The target is an SRPBCC family protein from Sphingopyxis.

Target sequence: MAPDHQAAEAGSTDVMDVQAEFSIEIDAPCSVVWEKVVNLADRPTLKSFSPLTGNWPSETASALVVMDKGTDMIRTETVVKMVPGERFLLKVEAPDSGILAWLDHRIRSSARGSELTMSVIVSVKAPDASIDREAYIAATIDALEQTLTGYRAKVAERI

Starting binder sequence: KRRKRIKRKYRVVPGVESDEEALRWLDNRSSSDSDLYDDEIEVDEDEISSYSDLMFLIFGDYVKQ

No experiment stands behind any of this: the structures, and every effect on binding, are a model's predictions.

## Mutant 1: positions 42 and 64

Problem: The incumbent is the starting binder. Glu42 to Arg reverses a charge on the second strand, and Lys64 to Tyr puts an aromatic ring near the end of the chain. What do the two mutations do together?

Solution: The mutant is predicted to bind about as tightly as the incumbent, which stays. Residue 42 only grazes the target's Glu134, whether it is Glu or Arg. Residue 64 holds the target's Gln146 through its backbone, and that hydrogen bond survives the swap, probably because it doesn't depend on the side chain.

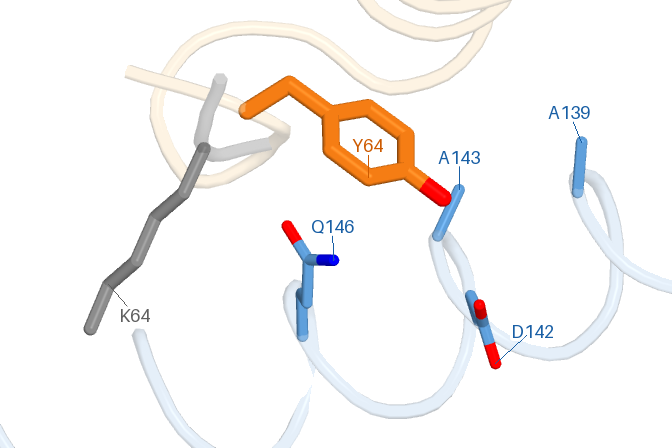
Lys64 to Tyr, with the old side chain in gray, the new one in orange and the target's Ala139, Asp142, Ala143 and Gln146 in blue. Here and below, any dashes link polar atoms that lie close in one sampled model; the discussion ignores those that don't recur across predictions.

## Mutant 2: positions 12 and 48

Problem: Val12 to Asp places an acid at the end of the binder's first strand. Ile48 to Leu merely reshapes a nonpolar side chain on the second helix. Does the pair help, hurt or neither?

Solution: This mutant is expected to be a stronger binder, and it becomes the incumbent. Val12 had only glancing contacts, while Asp12 forms a salt bridge with the target's Arg133, a natural match of opposite charges. Leu48 packs on the target's Ala138 and Ala139, just as Ile48 did. Nearby, the binder's Arg8 gains a salt bridge with the target's Glu134 and a hydrogen bond to its backbone. The mutations came together, so their shares can't be separated.

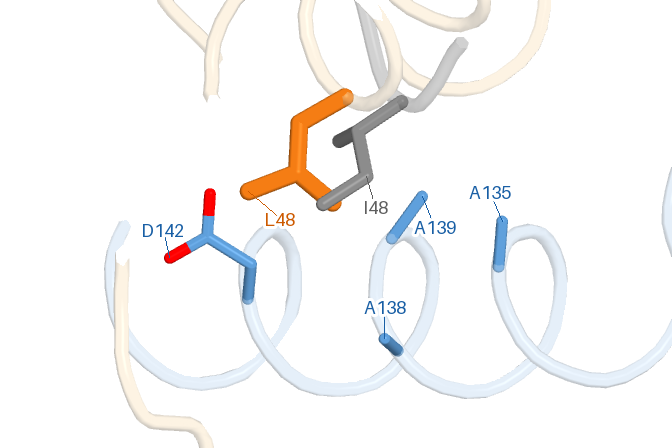
Ile48 to Leu, beside the target's Ala135, Ala138, Ala139 and Asp142.

## Mutant 3: position 29

Problem: Arg29 to Phe, in the loop after the first helix, trades a positive charge for a nonpolar ring. Is the charge worth keeping?

Solution: Apparently not: the mutant is predicted to bind more tightly and replaces the incumbent. Arg29 had a salt bridge with the target's Glu21, but it also sat close to the target's Arg106, a like charge. Phe29 gives up the salt bridge and packs on the target's Gln19, Ala20 and Glu21. Relief from the repulsion may be part of the gain.

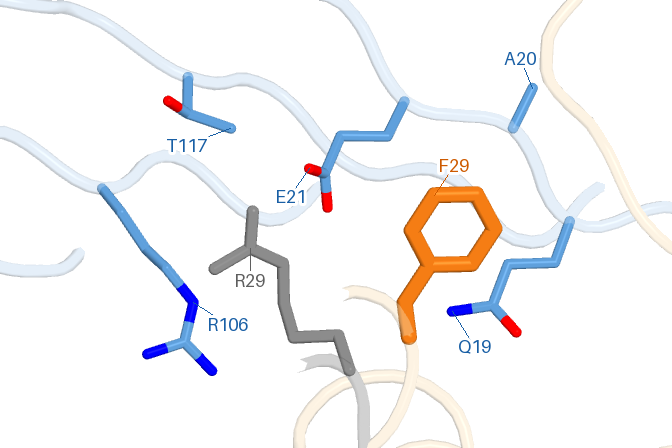
Arg29 to Phe, near the target's Gln19, Ala20, Glu21, Arg106 and Thr117.

## Mutant 4: positions 54 and 64

Problem: Leu54 to Ile moves a branch point on the second helix, and Lys64 to Arg keeps the positive charge. How much do such conservative mutations matter?

Solution: No real change is predicted, and the incumbent stays. Leu54 packs on the target's Ile99, Val124 and Tyr136, whereas Ile54 only brushes the first two. Why this thinner contact costs nothing is not clear from the contacts. Arg64 keeps the backbone hydrogen bond to Gln146.

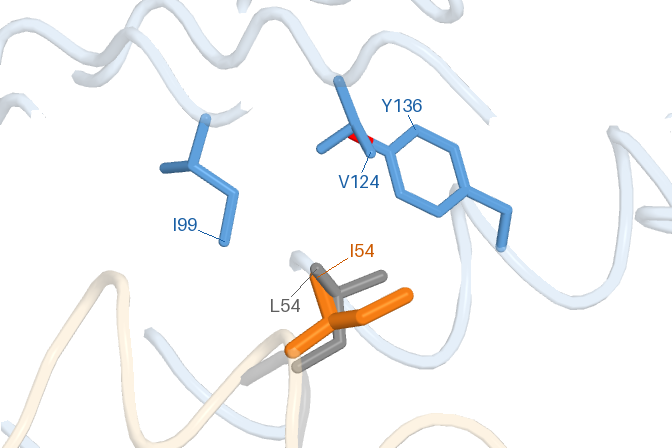
Leu54 to Ile, with the target's Ile99, Val124 and Tyr136.

## Mutant 5: position 17

Problem: Glu17 to Gln removes a negative charge from the loop before the first helix and leaves the size nearly unchanged. Is that charge doing anything?

Solution: Little, it seems. The mutant is expected to bind about as well as the incumbent, which is kept. Glu17 lightly touches the target's Leu100 and Trp102, and Gln17 does the same while also reaching Lys125. Glu17 made no salt bridge, which probably explains why its charge isn't missed.

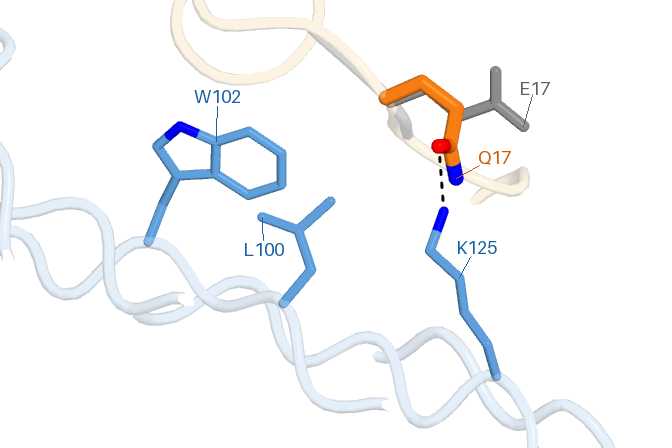
Glu17 to Gln, near the target's Leu100, Trp102 and Lys125.

## Mutant 6: positions 48 and 57

Problem: Leu48 to Phe enlarges a nonpolar side chain on the second helix. Leu57 to Arg, further along the same helix, introduces a charge. Can the interface absorb both?

Solution: The mutant is expected to be a weaker binder, so the incumbent stands. Phe48 keeps the two alanines and adds the target's Asp142, but the binder's Lys4 loses its salt bridge with that same Asp142. Arg57 still packs on the target's Met73 and Ile99 and loses Ala94. A charged side chain probably suits those nonpolar neighbors poorly, though the pair leaves the blame shared.

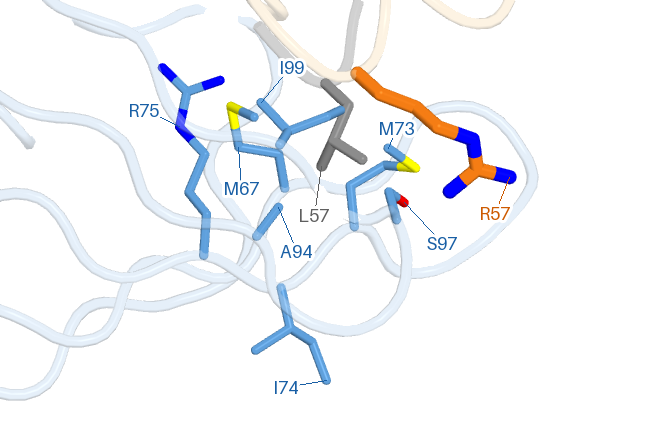
Leu57 to Arg, among the target's Met67, Met73, Ile74, Arg75, Ala94, Ser97 and Ile99.

## Mutant 7: positions 56 and 64

Problem: Phe56 to Lys replaces an aromatic ring on the second helix with a charged chain, and Lys64 to Glu reverses the charge near the chain's end. Should the loss of the ring show?

Solution: It doesn't: predicted binding is about level, and the incumbent remains. Phe56 packs on the target's Thr45, Met67, Lys69 and Met73, and Lys56 keeps only the last two. The binder's Asp53 loses its salt bridge with Lys69, while the backbones of Gly60, Asp61 and Val63 gain hydrogen bonds to that lysine. These gains may offset the losses. Glu64 keeps the backbone bond to Gln146.

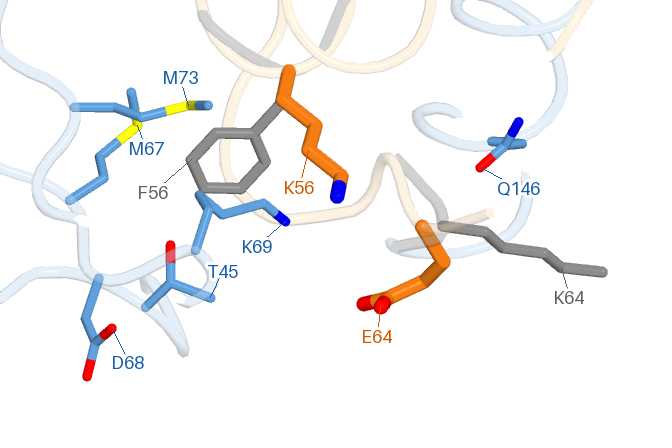
Phe56 to Lys and Lys64 to Glu, with the target's Thr45, Met67, Asp68, Lys69, Met73 and Gln146.

## Mutant 8: positions 55 and 56

Problem: Met55 to Leu shortens a nonpolar side chain on the second helix, and Phe56 to His puts a smaller, more polar ring beside it. What follows?

Solution: Again the mutant is predicted to match the incumbent, which is retained. Leu55 keeps the target's Ala139, Thr140 and Ala143 but loses Tyr136. His56 holds on to Lys69 alone. The binder's Asp61 also loses a salt bridge with the target's Arg43. The contacts don't say why so much can go at so little cost.

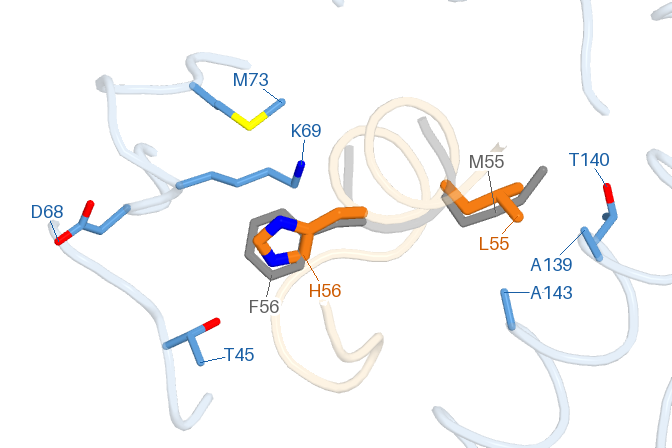
Met55 to Leu and Phe56 to His, with the target's Thr45, Asp68, Lys69, Met73, Ala139, Thr140 and Ala143.

## Mutant 9: positions 4 and 17

Problem: Lys4 to His changes a basic residue on the first strand, and Glu17 to Leu makes a loop position nonpolar. Does the exchange pay?

Solution: The mutant is predicted to bind more weakly, and the incumbent holds its place. Lys4 had a salt bridge with the target's Asp142, but His4 makes no lasting contact. Leu17 does gain packing on the target's Trp102 and Ile121, though the binder's Val16 gives up its own contact with Ile121. The lost salt bridge is a likely cause, but not an isolated one.

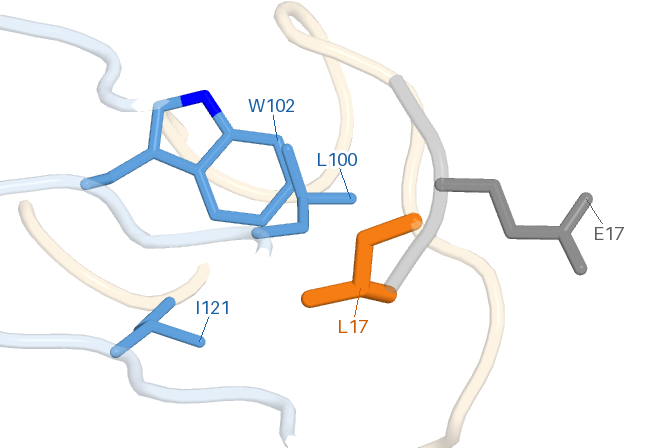
Glu17 to Leu, beside the target's Leu100, Trp102 and Ile121.

## Mutant 10: positions 61 and 63

Problem: Asp61 to Ser removes a charge from the loop after the second helix, and Val63 to Leu lengthens a nonpolar side chain. Which way does the balance tip?

Solution: Toward a stronger binder, by prediction, and the mutant becomes the incumbent. On paper Asp61 gives up a lot: a salt bridge with the target's Arg43 and hydrogen bonds to Thr45. Ser61 keeps packing on Arg43 and Pro44. Leu63 holds Ala143 and adds the target's Gln146, presumably thanks to its extra length. The contacts explain the gain only in part, and the two mutations aren't separated.

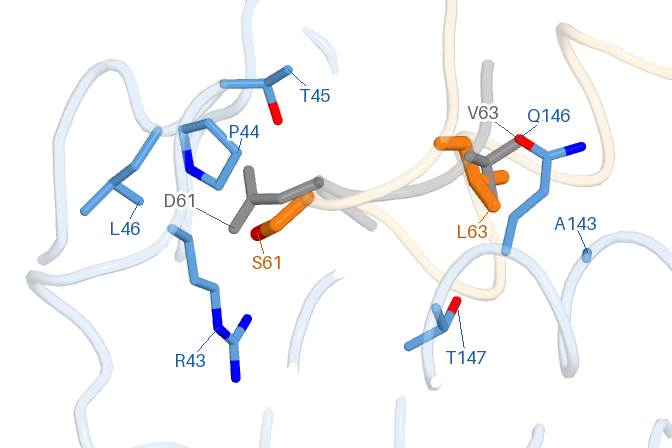
Asp61 to Ser and Val63 to Leu, near the target's Arg43, Pro44, Thr45, Leu46, Ala143, Gln146 and Thr147.

## Mutant 11: positions 14 and 62

Problem: Pro14 to Lys adds a charge to the loop after the first strand, while Tyr62 to Phe strips a hydroxyl from a ring near the chain's end. Is either feature needed?

Solution: Predicted binding stays about the same, and so does the incumbent. Residue 14 makes only slight contact with the target in either form. Phe62 still packs on the target's Thr147 and Tyr151 but loses Pro44, Gly150 and Lys154. The aromatic ring, common to both versions, may be what counts.

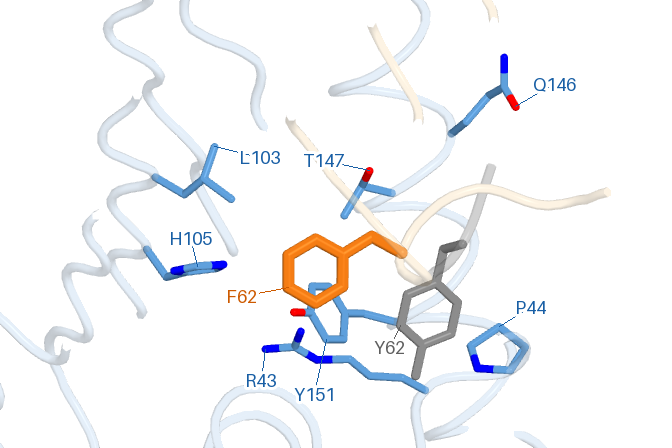
Tyr62 to Phe, with the target's Arg43, Pro44, Leu103, His105, Gln146, Thr147 and Tyr151.

## Mutant 12: positions 16 and 18

Problem: Val16 to Ile adds a little nonpolar bulk to the loop before the first helix, and Ser18 to Val swaps a polar side chain for a nonpolar one. Is there room to gain?

Solution: No difference to speak of is predicted, so the incumbent carries on. Ile16 repeats everything Val16 did, packing on the target's Trp102 and Ile121 with a backbone hydrogen bond to Ser123. Residue 18 brushes Trp102 before and after. Near-identical contacts fit a near-identical result.

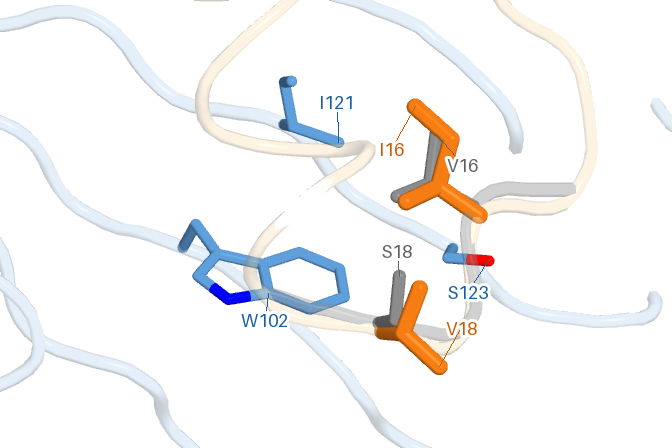
Val16 to Ile and Ser18 to Val, near the target's Trp102, Ile121 and Ser123.

## Mutant 13: positions 11 and 17

Problem: Arg11 to Glu reverses a charge on the first strand. Glu17 to Gln returns, now alongside it. What should be expected?

Solution: A far weaker binder, according to the model, and the incumbent stays. Arg11 and the target's Gln19 pair backbone to backbone, and Glu11 preserves that. What goes is the arginine side chain's own hydrogen bond to Gln19 and its packing there. Glu17 to Gln was neutral alone on an earlier incumbent, so suspicion falls on position 11, where the shorter acid probably can't replace the arginine's contacts.

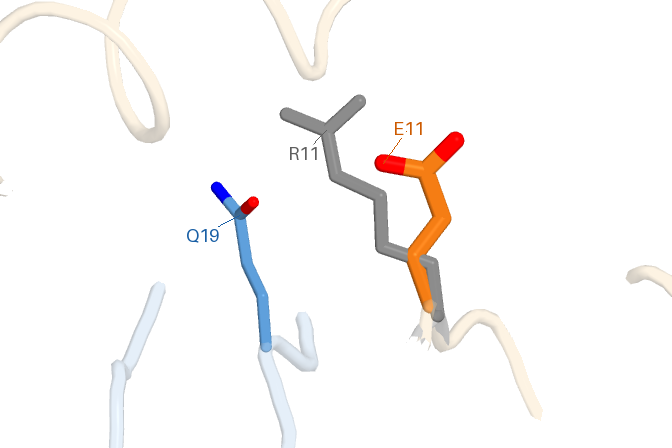
Arg11 to Glu, beside the target's Gln19.

## Mutant 14: position 4

Problem: Lys4 to Asn takes the positive charge off the first strand, this time with no second mutation. How much rests on one lysine?

Solution: A great deal, it appears: the mutant is predicted to bind far more weakly, and the incumbent remains. Asn4 has no steady contact with the target, and the salt bridge with Asp142 is gone. The binder's Ile6 also loses its packing on the target's Ala138 and Ile141. Asn is neutral, so it can't replace lysine's charge, the likeliest root of the loss.

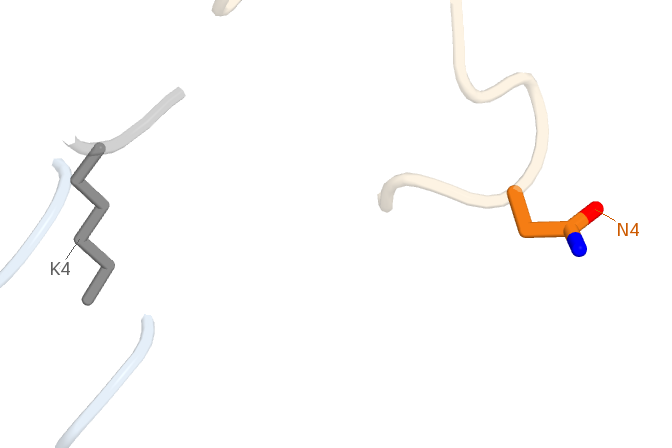
Lys4 to Asn, with the old binder laid onto the new pose and no target residue close enough to be drawn.

## Mutant 15: position 26

Problem: Leu26 to Trp puts a much larger nonpolar side chain on the first helix. Does more surface mean more binding?

Solution: Not here. The mutant is expected to be a far weaker binder, and the incumbent is kept. Trp26 retains the target's Leu89, Asp104 and Ile121 and adds Trp102 and Ser119. Yet its neighbors suffer: Arg11 and the backbone of Trp25 lose hydrogen bonds to the target's Gln19, and Asp27 loses its salt bridge with Arg87. The added bulk probably pushes them out of place.

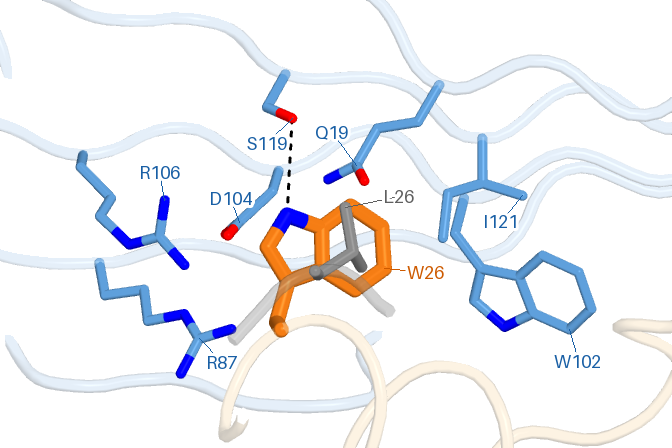
Leu26 to Trp, near the target's Gln19, Arg87, Trp102, Asp104, Arg106, Ser119 and Ile121.

## Mutant 16: positions 60 and 63

Problem: Gly60 to Tyr gives a bare loop position a large ring, and Leu63 to Phe enlarges a nonpolar neighbor. Is there space for both?

Solution: The model predicts weaker binding, and the incumbent stays. Tyr60 packs on the target's Met67, where Gly60 had only light contacts, and Phe63 matches Leu63 on Ala143 and Gln146. Losses appear elsewhere, including the Val16 backbone bond to Ser123 and Ile58's packing on Val122. Crowding is a plausible cause, but neither mutation can be singled out.

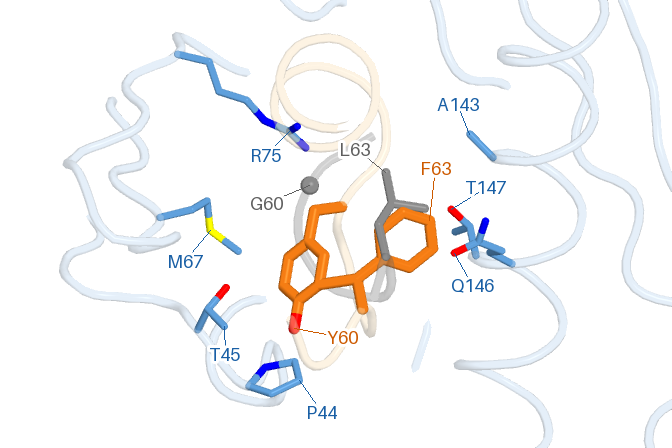
Gly60 to Tyr and Leu63 to Phe, with the target's Pro44, Thr45, Met67, Arg75, Ala143, Gln146 and Thr147.

## Mutant 17: positions 10 and 26

Problem: Tyr10 to Phe removes a hydroxyl from the first strand, and Leu26 to His offers a polar ring on the first helix. Can new hydrogen bonds make up for a lost leucine?

Solution: They don't seem to: the mutant is predicted to bind far more weakly, and the incumbent stands. His26 gains hydrogen bonds to the target's Gln19, Ser119 and the backbone of Trp102. Phe10 keeps Ala20 and Ile137 but loses Val18, and Arg8 loses its hydrogen bond to Glu134's backbone. As with Trp26, a ring may fit worse than leucine, though Tyr10 to Phe clouds the case.

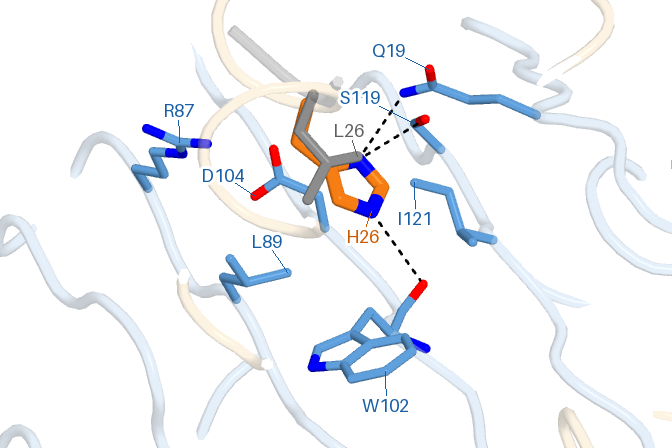
Leu26 to His, among the target's Gln19, Arg87, Leu89, Trp102, Asp104, Ser119 and Ile121.

## The best design and what this target wants

The overall best is the mutant with Ser61 and Leu63, which also carries Asp12, Phe29 and Leu48. It is expected to be a far stronger binder than the starting design.

Final binder sequence: KRRKRIKRKYRDVPGVESDEEALRWLDNFSSSDSDLYDDEIEVDEDELSSYSDLMFLIFGSYLKQ

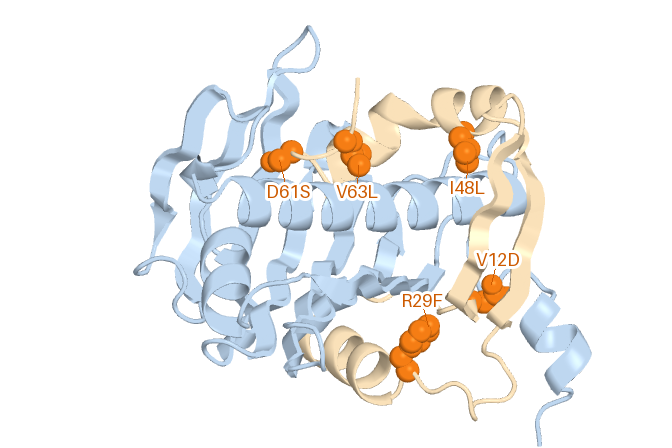
The whole final complex, with the target in pale blue, the binder in pale orange and the side chains that differ from the start as orange spheres.

On the first strand, the predictions favor a lysine at position 4 to meet the target's Asp142; both replacements tried there did worse, Asn on its own. They favor arginine at 11, whose side chain holds Gln19, and, with less certainty, an acid at 12 facing Arg133.

On the first helix, position 26 wants leucine. Tryptophan alone is predicted to cost a lot, and histidine fares no better in company. In the loop that follows, position 29 favors a nonpolar ring over a positive charge near Arg106.

On the second helix, nonpolar side chains face a largely nonpolar surface. Leucine looks sensible at 48 and 57, though the evidence against Phe48 and Arg57 comes from one shared mutant. Positions 54, 55 and 56 tolerate the changes tried. Beyond the helix, Ser61 with Leu63 is favored as a pair, and glycine at 60 seems safer than a bulky ring.

Positions 14, 16, 18, 42, 62 and 64 offer little to gain from the mutations tried, and neither does Gln at 17. What to avoid is losing the charge at 4, reversing the one at 11, or crowding 26: new contacts there don't repay the partners lost around them.